# Computed edits to an antibody Fv on a bacterial A/B barrel protein

## The chemical problem

This site mixes charge with grease. Lysines and glutamates crowd the target's helices, a few hydrophobic and aromatic side chains lie among them, and a nearby loop adds polar groups. A binder has to cover the hydrophobic patches while giving the charged groups suitable partners, since a charge buried without one is costly.

The target is a stress-response A/B barrel domain-containing protein from bacteria. No laboratory data inform this account: the structures and the effects on binding are all computed predictions.

Target sequence: MIKHIVMWKLKDEAEGNSKAENAKIIKNSLEDLKEKINEIVHLEVGIDVNKSEQAYDVVLYSTFNSLEDLDSYQKNPDHVKAGYFVKKVASSRVVVDYEV

Starting antibody Fv, heavy then light chain: VH: DVQLQESGPSLVKPSQTLSLTCSVTGDARYYPEWSWIRKFPGNRLEYMGYVYFNIFAAYNPSLKSRISITRDTSKNQYYLDLNSVTTEDTATYYCANDSTGYWGQGTLVTVSA VL: DIVLTQSPATLSVTPGNSVSLSCRASQSVDHYLHWYQQKSHESPRLLIKYANKRESGIPSRFRGRGRGTRFRLSINSVETEDFGMYFCQQSYGDIRTFGGGTKLEIK

Predicted structure:
């Protein structure tokens, strides 16, 4: 199984919304994919609460059966659509994909 | 719960533009996809189109030359503009959020000379 | 456009009996098929999303099945509050479409 972990820092304001509002939009948009995309074994979006100096703002924590399924997920039109919004409001992105 | 409220004229003359507003409160305003649907006399539903936040919109091909759906990012409002209406555009118009399944109460628009 | 054909147009049932409503798509919509209920003087209500996933608060007597071009909504032991219009909707294409509806009425 593959864990796909992504973290974003968000712009302070973007798309007419605050960072906090955009974090909620990302969470709702990505978690909705659980019902739309069959390749998803598990998907959770977290919003940072501690606000430490090195903290990112939003995390995606997800599980797929294989790298092939992760690739299918990433190319899914509903994922691509959500990605457009994330790209407009995020200032940085880091990712780790690992086997379990 | 989410409150969606359609507003606009109840009567429009043929050849004019029908303009409606959807005002959104509650958690639904944190979802980026907003649509307009209309119900004709006789219970037929037609999906008119949607706007994905303020990034792009998609429209029913039968309406494509006449329809515009837009968002005001500062007011949590979405708009429908339907140009060059005829009596066949008489319907109850709903705004809806596709992700939550919430619909407004609907507004009847009559197109009549 | 993806055309959804619902049958029957009207279904008369005595409360307590079970029914099955049909929705057929003109091309495959995979699992992107949803069911709505609309009672008189109310806005449509989402019952089932993605063919078989009941929305929160929807009674277990409502059951969705199907994939591809053929879908059914089953209502086990119909209750008096279940009467009204039922619509299927697809979200596979860029533009969603609705079926013509099935009226569920008391026999």
């Amino acid at each position: 199984m593959i864990k796909h972990i992504v973290m974003w820092k968000l712009k302070d304001e973007a798309e007419g919304n605050s960072k906090a509002e955009n974090a909620k939009i990302i969470k709702n948009s990505l978690e909705d994919l659980k019902e739309k995309i069959n390749e998803i074994v598990h998907l959770e979006v977290g919003i940072d609460v501690n606000k430490s100096e090195q903290a990112y703002d939003v995390v995606l924590y997800s599980t797929f059966n294989s790298l092939e399924d992760l690739d299918s997920y990433q190319k899914n039109p509903d994922h691509v659509k959500a990605g457009y919004f994330v790209k407009k409001v995020a200032s940085s992105r880091v990712v780790v994909d690992y086997e379990v | 719960d989410v409150q969606l409220q359609e507003s606009g004229p109840s009567l429009v003359k043929p050849s004019q533009t029908l303009s409606l507003t959807c005002s959104v409160t509650g958690d639904a305003r944190y979802y980026p996809e907003w649509s307009w649907i209309r119900k004709f006399p006789g219970n037929r539903l037609e999906y008119m189109g949607y706007v994905y936040f303020n990034i792009f919109a998609a429209y029913n091909p039968s309406l494509k030359s006449r329809i515009s759906i837009t968002r005001d990012t500062s007011k949590n409002q979405y708009y429908l503009d339907l140009n060059s209406v005829t009596t066949e555009d008489t319907a109850t118009y709903y705004c809806a959020n596709d992700s939550t399944g919430y619909w407004g109460q609907g507004t009847l628009v009559t197109v009549s000379a | 456009d993806i055309v959804l054909t619902q049958s029957p147009a009207t279904l008369s049932v005595t409360p307590g009996n079970s029914v099955s409503l049909s929705c057929r798509a003109s091309q495959s919509v995979d699992h992107y098929l949803h069911w709505y209920q609309q009672k008189s003087h109310e806005s449509p209500r989402l019952l089932i999303k993605y063919a078989n996933k009941r929305e929160s608060g929807i009674p277990s007597r409502f059951r969705g099945r199907g994939r591809g071009t053929r879908f059914r909504l089953s209502i086990n032991s119909v209750e008096t509050e279940d009467f009204g219009m039922y619509f299927c909707q697809q979200s596979y294409g860029d533009i969603r479409t609705f079926g013509g509806g099935t009226k569920l009425e008391i026999k």

Residues are numbered sequentially along each chain. In the starting model, heavy Y30 and Y31 (CDR-H1) cover target E21, K24, I25 and N28. Heavy F53 and I55 (CDR-H2) meet I25, Y84 and F85, while heavy E33 forms a salt bridge with K81. On the light chain, Y32 (CDR-L1) and Y50 (CDR-L2) lie over E35 and K36, and K49 pairs with E35. This design is the first reference; an edit is carried forward only if it replaces the reference.

## Trial 1: light Y32→R + light Y50→T

With light Y32→R and light Y50→T together, the modelled interface improves, and the pair becomes the reference. Light Y32 packs on target K36 and hydrogen-bonds to its backbone. R32 keeps both contacts and adds hydrogen bonds to the backbone of E35 and to N38. At light position 50, threonine still packs on E35 but gives up K36. A positive side chain probably suits the neighbourhood of acidic E35, though the two edits are not separated here.

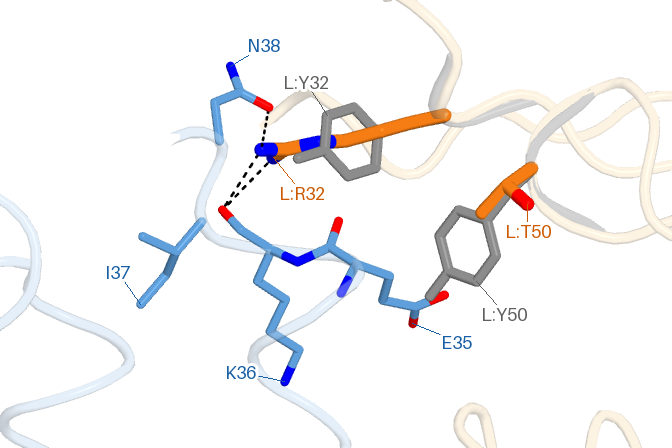
Close-up of light Y32→R and Y50→T with target E35, K36, I37 and N38; old side chains are gray, new ones orange and target residues blue. Here and below, any dashes link polar atoms that lie close in one sampled model; only those that persist from model to model count as bonds in the text.

## Trial 2: heavy Y30→I + heavy N54→Y

Heavy Y30→I and heavy N54→Y are expected to make a much weaker binder, so the reference stays. In the reference, heavy Y30 packs on target E21, K24 and I25, and its backbone hydrogen-bonds to N28; N54, in CDR-H2, has no steady contact. The model cannot place the edited pair reliably, leaving no new contacts to compare. Isoleucine is greasy but lacks the aromatic ring, which may matter here, although N54→Y could also contribute.

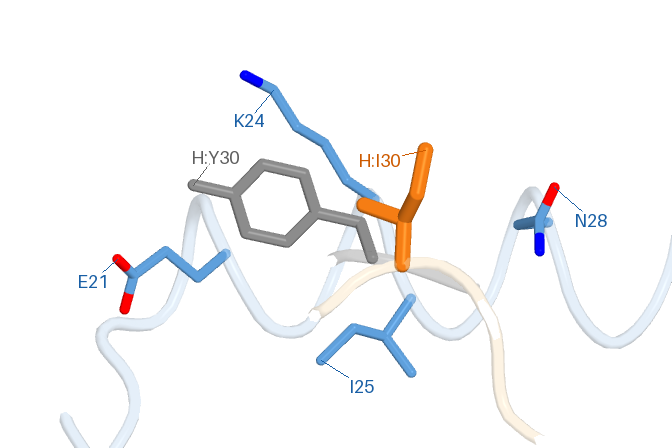
Close-up of heavy Y30→I with target E21, K24, I25 and N28.

## Trial 3: light R32→Q + light R96→I

Light R32→Q plus light R96→I is predicted to diminish binding severely, and neither edit is kept. The reference R32 reaches the backbone of target E35 and K36, packs on K36 and hydrogen-bonds to N38. R96, in CDR-L3, makes no steady contact. The variant's placement is too uncertain to show which contacts survive. Glutamine is polar but uncharged, so losing the positive charge near E35 is one plausible cause; the pairing prevents a firm assignment.

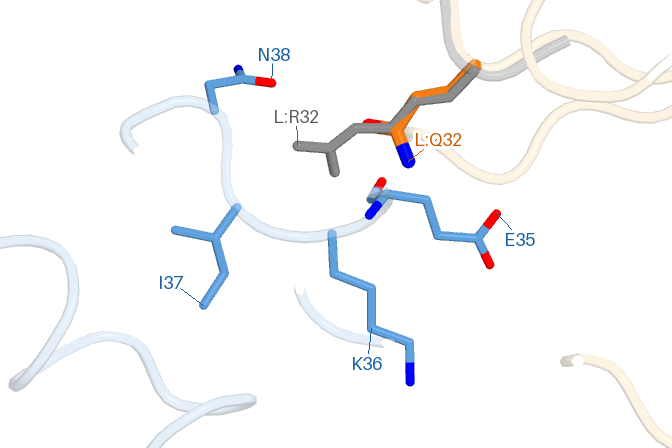
Close-up of light R32→Q with target E35, K36, I37 and N38.

## Trial 4: heavy Y31→H + heavy N54→Y

Heavy Y31→H and heavy N54→Y leave predicted binding essentially unchanged, and the reference is retained. H31 packs on target N28 just as Y31 does. Y54 gains a hydrogen bond to E15, but heavy S99, in CDR-H3, loses its bond to D32. That exchange may roughly balance. Histidine, like tyrosine, has an aromatic ring to lay against N28.

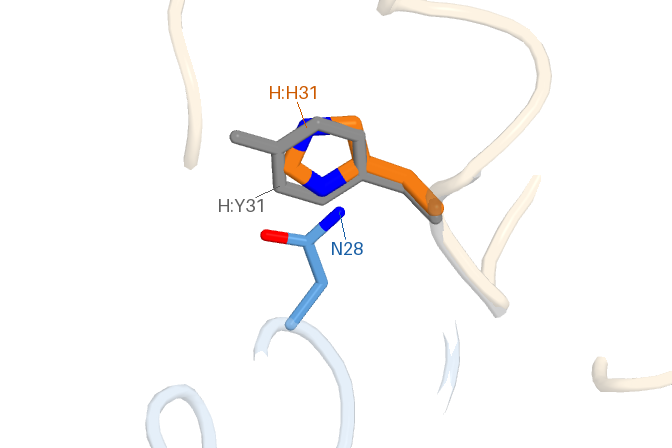
Close-up of heavy Y31→H with target N28.

## Trial 5: light R32→G + light T50→D

For light R32→G with light T50→D, the predicted loss is large, and the reference stands. Before the edits, R32 contacts E35, K36 and N38 on the target, while T50 packs on E35. Afterwards the modelled complex has no dependable arrangement. Glycine removes the whole arginine side chain, and aspartate puts a negative charge near negative E35. Either change could hurt, and this trial cannot say which does.

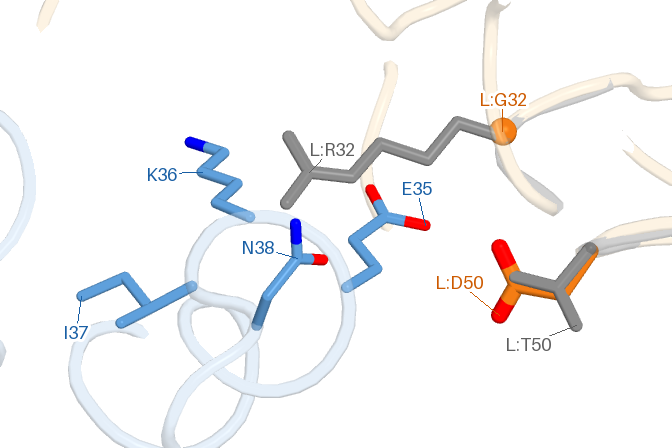
Close-up of light R32→G and T50→D with target E35, K36, I37 and N38.

## Trial 6: light R32→W

The single edit light R32→W makes the modelled interaction far weaker, so arginine remains in the reference. R32 combines packing on target K36 with hydrogen bonds to N38 and to the backbone of E35 and K36. No trustworthy set of contacts replaces these when tryptophan takes its place. Tryptophan is large and aromatic but carries no positive charge, so bulk alone seems a poor substitute beside E35.

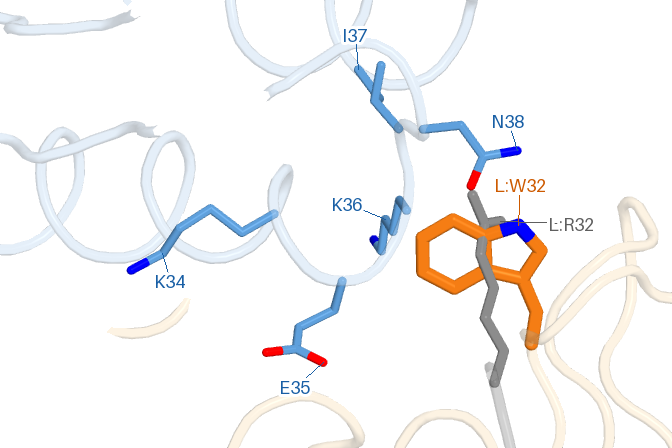
Close-up of light R32→W with target K34, E35, K36, I37 and N38.

## Trial 7: heavy Y31→F + heavy F53→L

Heavy Y31→F and heavy F53→L together are predicted to boost binding, and both enter the reference. F31 still packs on target N28, and L53 still packs on I25 and F85. Elsewhere, light D30 gains a hydrogen bond to N38 as light R32 loses its own. These contacts hardly explain the gain. They do show that phenylalanine and leucine can occupy the two positions without giving up the local packing.

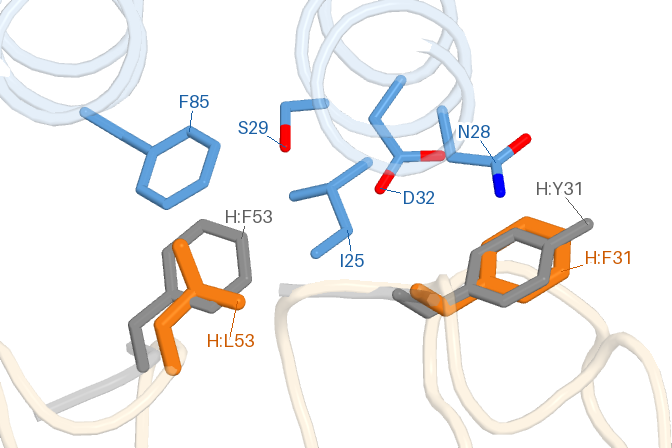
Close-up of heavy Y31→F and F53→L with target I25, N28, S29, D32 and F85.

## Trial 8: heavy Y30→V + light H31→E

Changing heavy Y30→V and light H31→E is expected to give a far weaker binder; the reference is unchanged. Heavy Y30 covers target E21, K24 and I25, whereas light H31, in CDR-L1, only grazes N38. The edited complex has no reliable placement. Valine is smaller than tyrosine and has no ring, which would leave less cover over this patch, but the light-chain edit may share the blame.

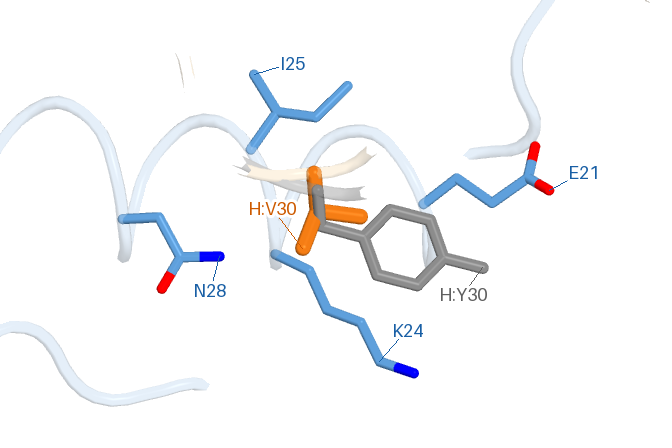
Close-up of heavy Y30→V with target E21, K24, I25 and N28.

## Trial 9: heavy Y30→P + light D30→L

The modelled interface deteriorates sharply with heavy Y30→P and light D30→L, and neither is adopted. The reference has heavy Y30 packed over E21, K24 and I25 of the target, and light D30 hydrogen-bonded to N38. Leucine cannot make a side-chain hydrogen bond, and proline offers no aromatic ring. With no confident model of the variant, the two effects cannot be told apart.

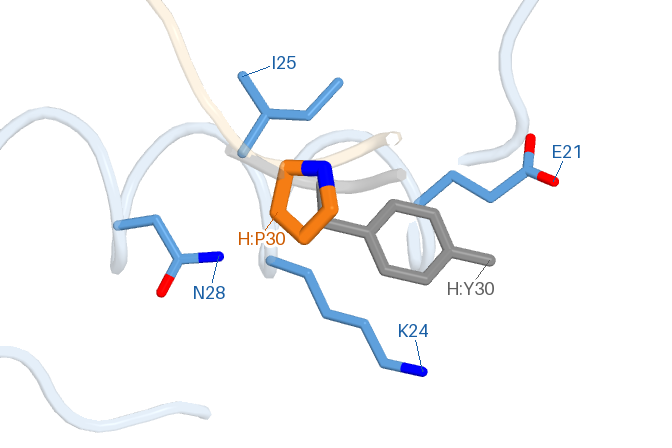
Close-up of heavy Y30→P with target E21, K24, I25 and N28.

## Trial 10: heavy P32→G

Heavy P32→G alone brings a large predicted loss, and proline stays in the reference. P32, in CDR-H1, packs on target S29. Glycine has no side chain to do this and makes the backbone more flexible, which may unsettle the loop. The model, in any case, no longer finds a well-defined complex.

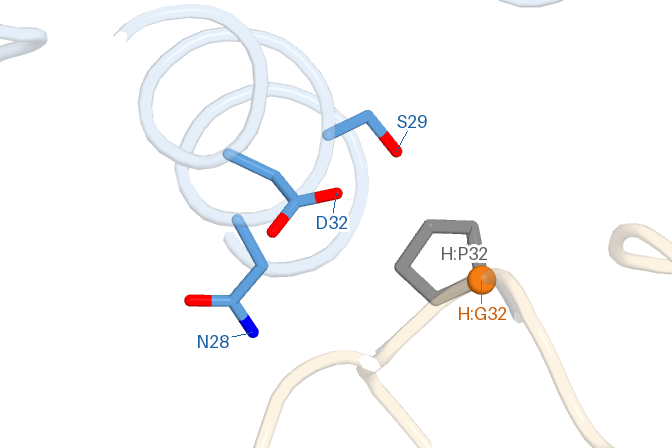
Close-up of heavy P32→G with target N28, S29 and D32.

## Trial 11: heavy E33→Q

With heavy E33→Q, the modelled interaction gets stronger, and glutamine joins the reference. E33, in CDR-H1, forms a salt bridge with target K36 in the reference, having paired with K81 in the starting model. Q33 only brushes K36. The contact list alone would suggest a loss, so it does not explain the result. One possibility is that neutral glutamine costs less to strip of water than charged glutamate.

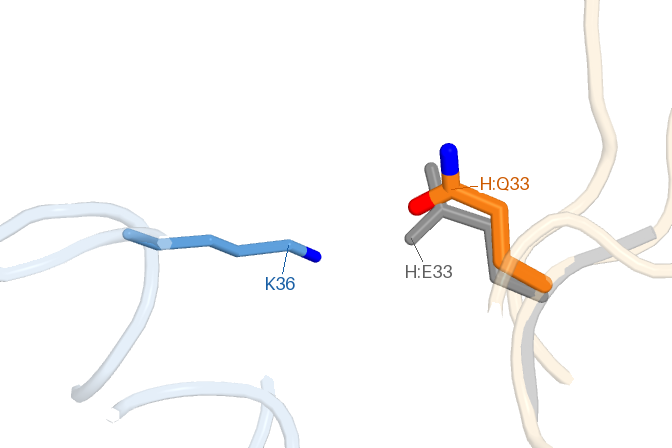
Close-up of heavy E33→Q with target K36.

## Trial 12: heavy Y30→K

Heavy Y30→K is predicted to diminish binding greatly, and the reference keeps tyrosine. K30 still packs on target K24, and its backbone still hydrogen-bonds to N28. Missing are the hydrogen bond to E21 and the packing on E21 and I25; heavy Y52 gains contact with A82. Lysine has no aromatic surface and brings a positive charge close to positive K24, a likely poor match.

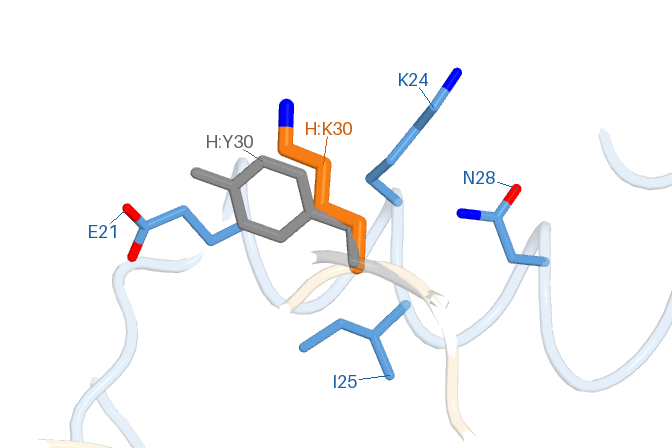
Close-up of heavy Y30→K with target E21, K24, I25 and N28.

## Trial 13: heavy F56→I + heavy S99→N

Heavy F56→I and heavy S99→N together produce a plain predicted loss, so neither is carried forward. F56, in CDR-H2, packs on target K81 and Y84; I56 retains only K81. N99 preserves the hydrogen bond to D32, and Y52 picks up A82. The lost aromatic contact with Y84 is a reasonable suspect, but the edits are not tested separately.

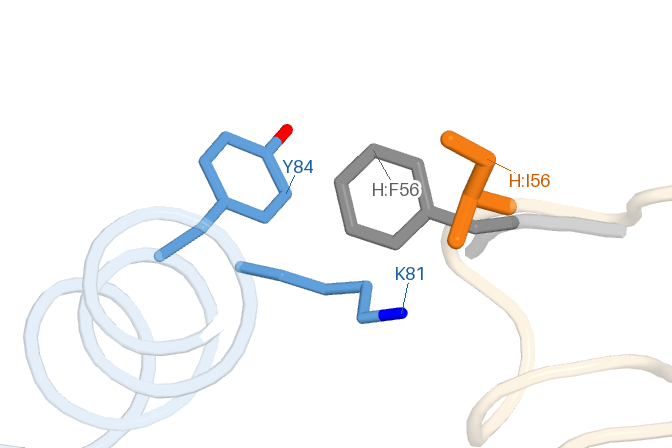
Close-up of heavy F56→I with target K81 and Y84.

## Trial 14: light R32→Y

Returning light R32→Y, the starting residue, is expected to give a weaker binder, and arginine is retained. Y32 is well connected: it packs on target E35 and K36, and hydrogen-bonds to N38 and to the backbone of K36, I37 and N38. Heavy Q33 even gains a hydrogen bond to K36. Contact number therefore does not account for the loss; the missing positive charge near E35 may.

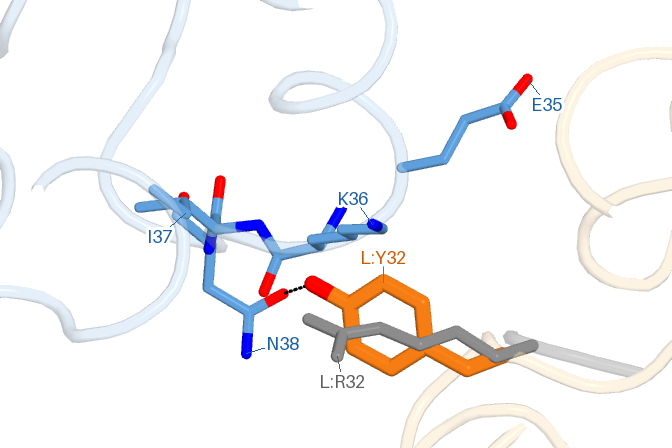
Close-up of light R32→Y with target E35, K36, I37 and N38.

## Trial 15: heavy A57→I + light R96→S

Heavy A57→I and light R96→S make no real difference to predicted binding, and the reference is kept. Neither position has a steady target contact before or after. Light H31 gains a hydrogen bond to the backbone of E35, while light R32 loses one there. Side chains that do not meet the target would be expected to have little direct effect.

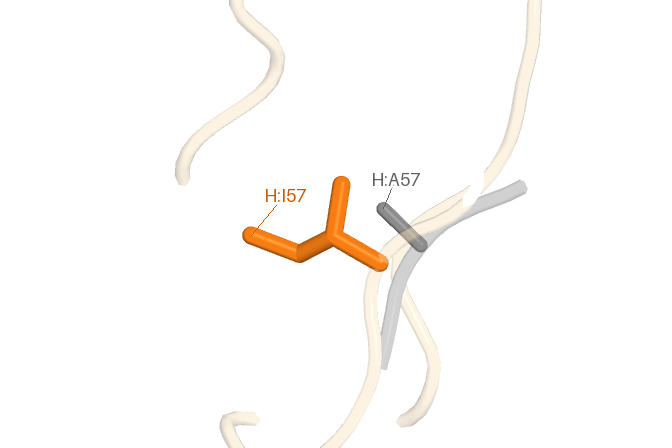
Close-up of heavy A57→I, with no target residue close enough to be drawn.

## Trial 16: heavy P32→S

Heavy P32→S causes a large predicted loss, leaving the reference in place. Where P32 packs on target S29, S32 makes only slight contact with S29 and D32. Serine is small and polar, so it probably replaces proline's nonpolar packing poorly.

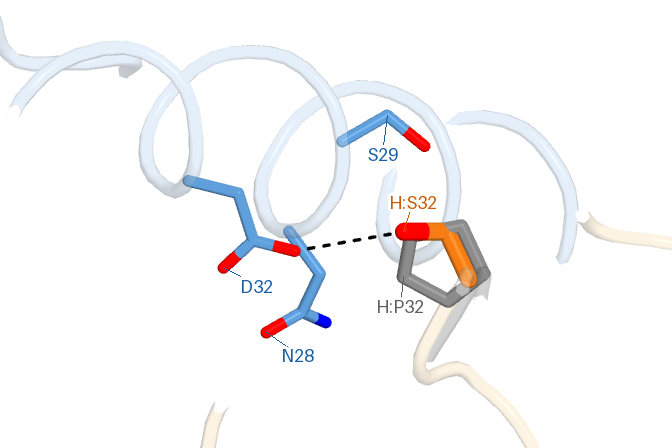
Close-up of heavy P32→S with target N28, S29 and D32.

## The overall best design

The best design is the reference set in trial 11, carrying light Y32→R and Y50→T with heavy Y31→F, F53→L and E33→Q. It is predicted to bind far better than the starting antibody, though its modelled interface earns only moderate confidence.

Final antibody Fv, heavy then light chain: VH: DVQLQESGPSLVKPSQTLSLTCSVTGDARYFPQWSWIRKFPGNRLEYMGYVYLNIFAAYNPSLKSRISITRDTSKNQYYLDLNSVTTEDTATYYCANDSTGYWGQGTLVTVSA VL: DIVLTQSPATLSVTPGNSVSLSCRASQSVDHRLHWYQQKSHESPRLLIKTANKRESGIPSRFRGRGRGTRFRLSINSVETEDFGMYFCQQSYGDIRTFGGGTKLEIK

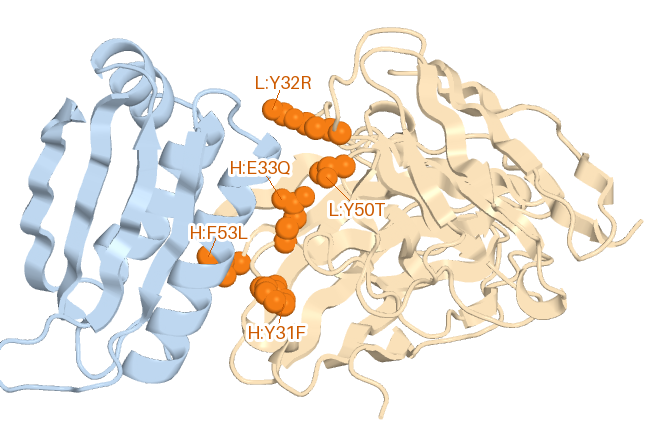
The whole final complex, with the target pale blue, the binder pale orange and the side chains that differ from the start shown as orange spheres.

## What this target wants from a binder

The predictions favor an aromatic anchor at heavy position 30, where tyrosine covers E21, K24 and I25. Lysine fails there alone; isoleucine, valine and proline fail in pairs. Next to it, heavy position 32 favors proline against S29, since glycine and serine each fail alone. Heavy position 31 accepts aromatic rings over N28, but the benefit of phenylalanine is not separated from that of leucine at position 53, which packs on I25 and F85.

At light position 32, arginine is the clearest preference, beside E35, K36 and N38. Tryptophan and tyrosine each lose on their own, and glutamine and glycine lose in pairs. Light K49, never varied, offers another positive charge to E35. Threonine is acceptable at light position 50, while aspartate there is a doubtful choice.

Heavy position 33 favors neutral glutamine over glutamate near K36, a warning that a visible salt bridge need not mean stronger predicted binding. Keeping phenylalanine at heavy position 56, against K81 and Y84, is prudent but unproven. Heavy position 57 and light position 96 touch nothing steadily and offer little obvious leverage. Overall, the predictions favor aromatic and nonpolar cover from the heavy chain and positive charge from the light chain near E35, and they advise against trading either for side chains that are merely small, or merely large.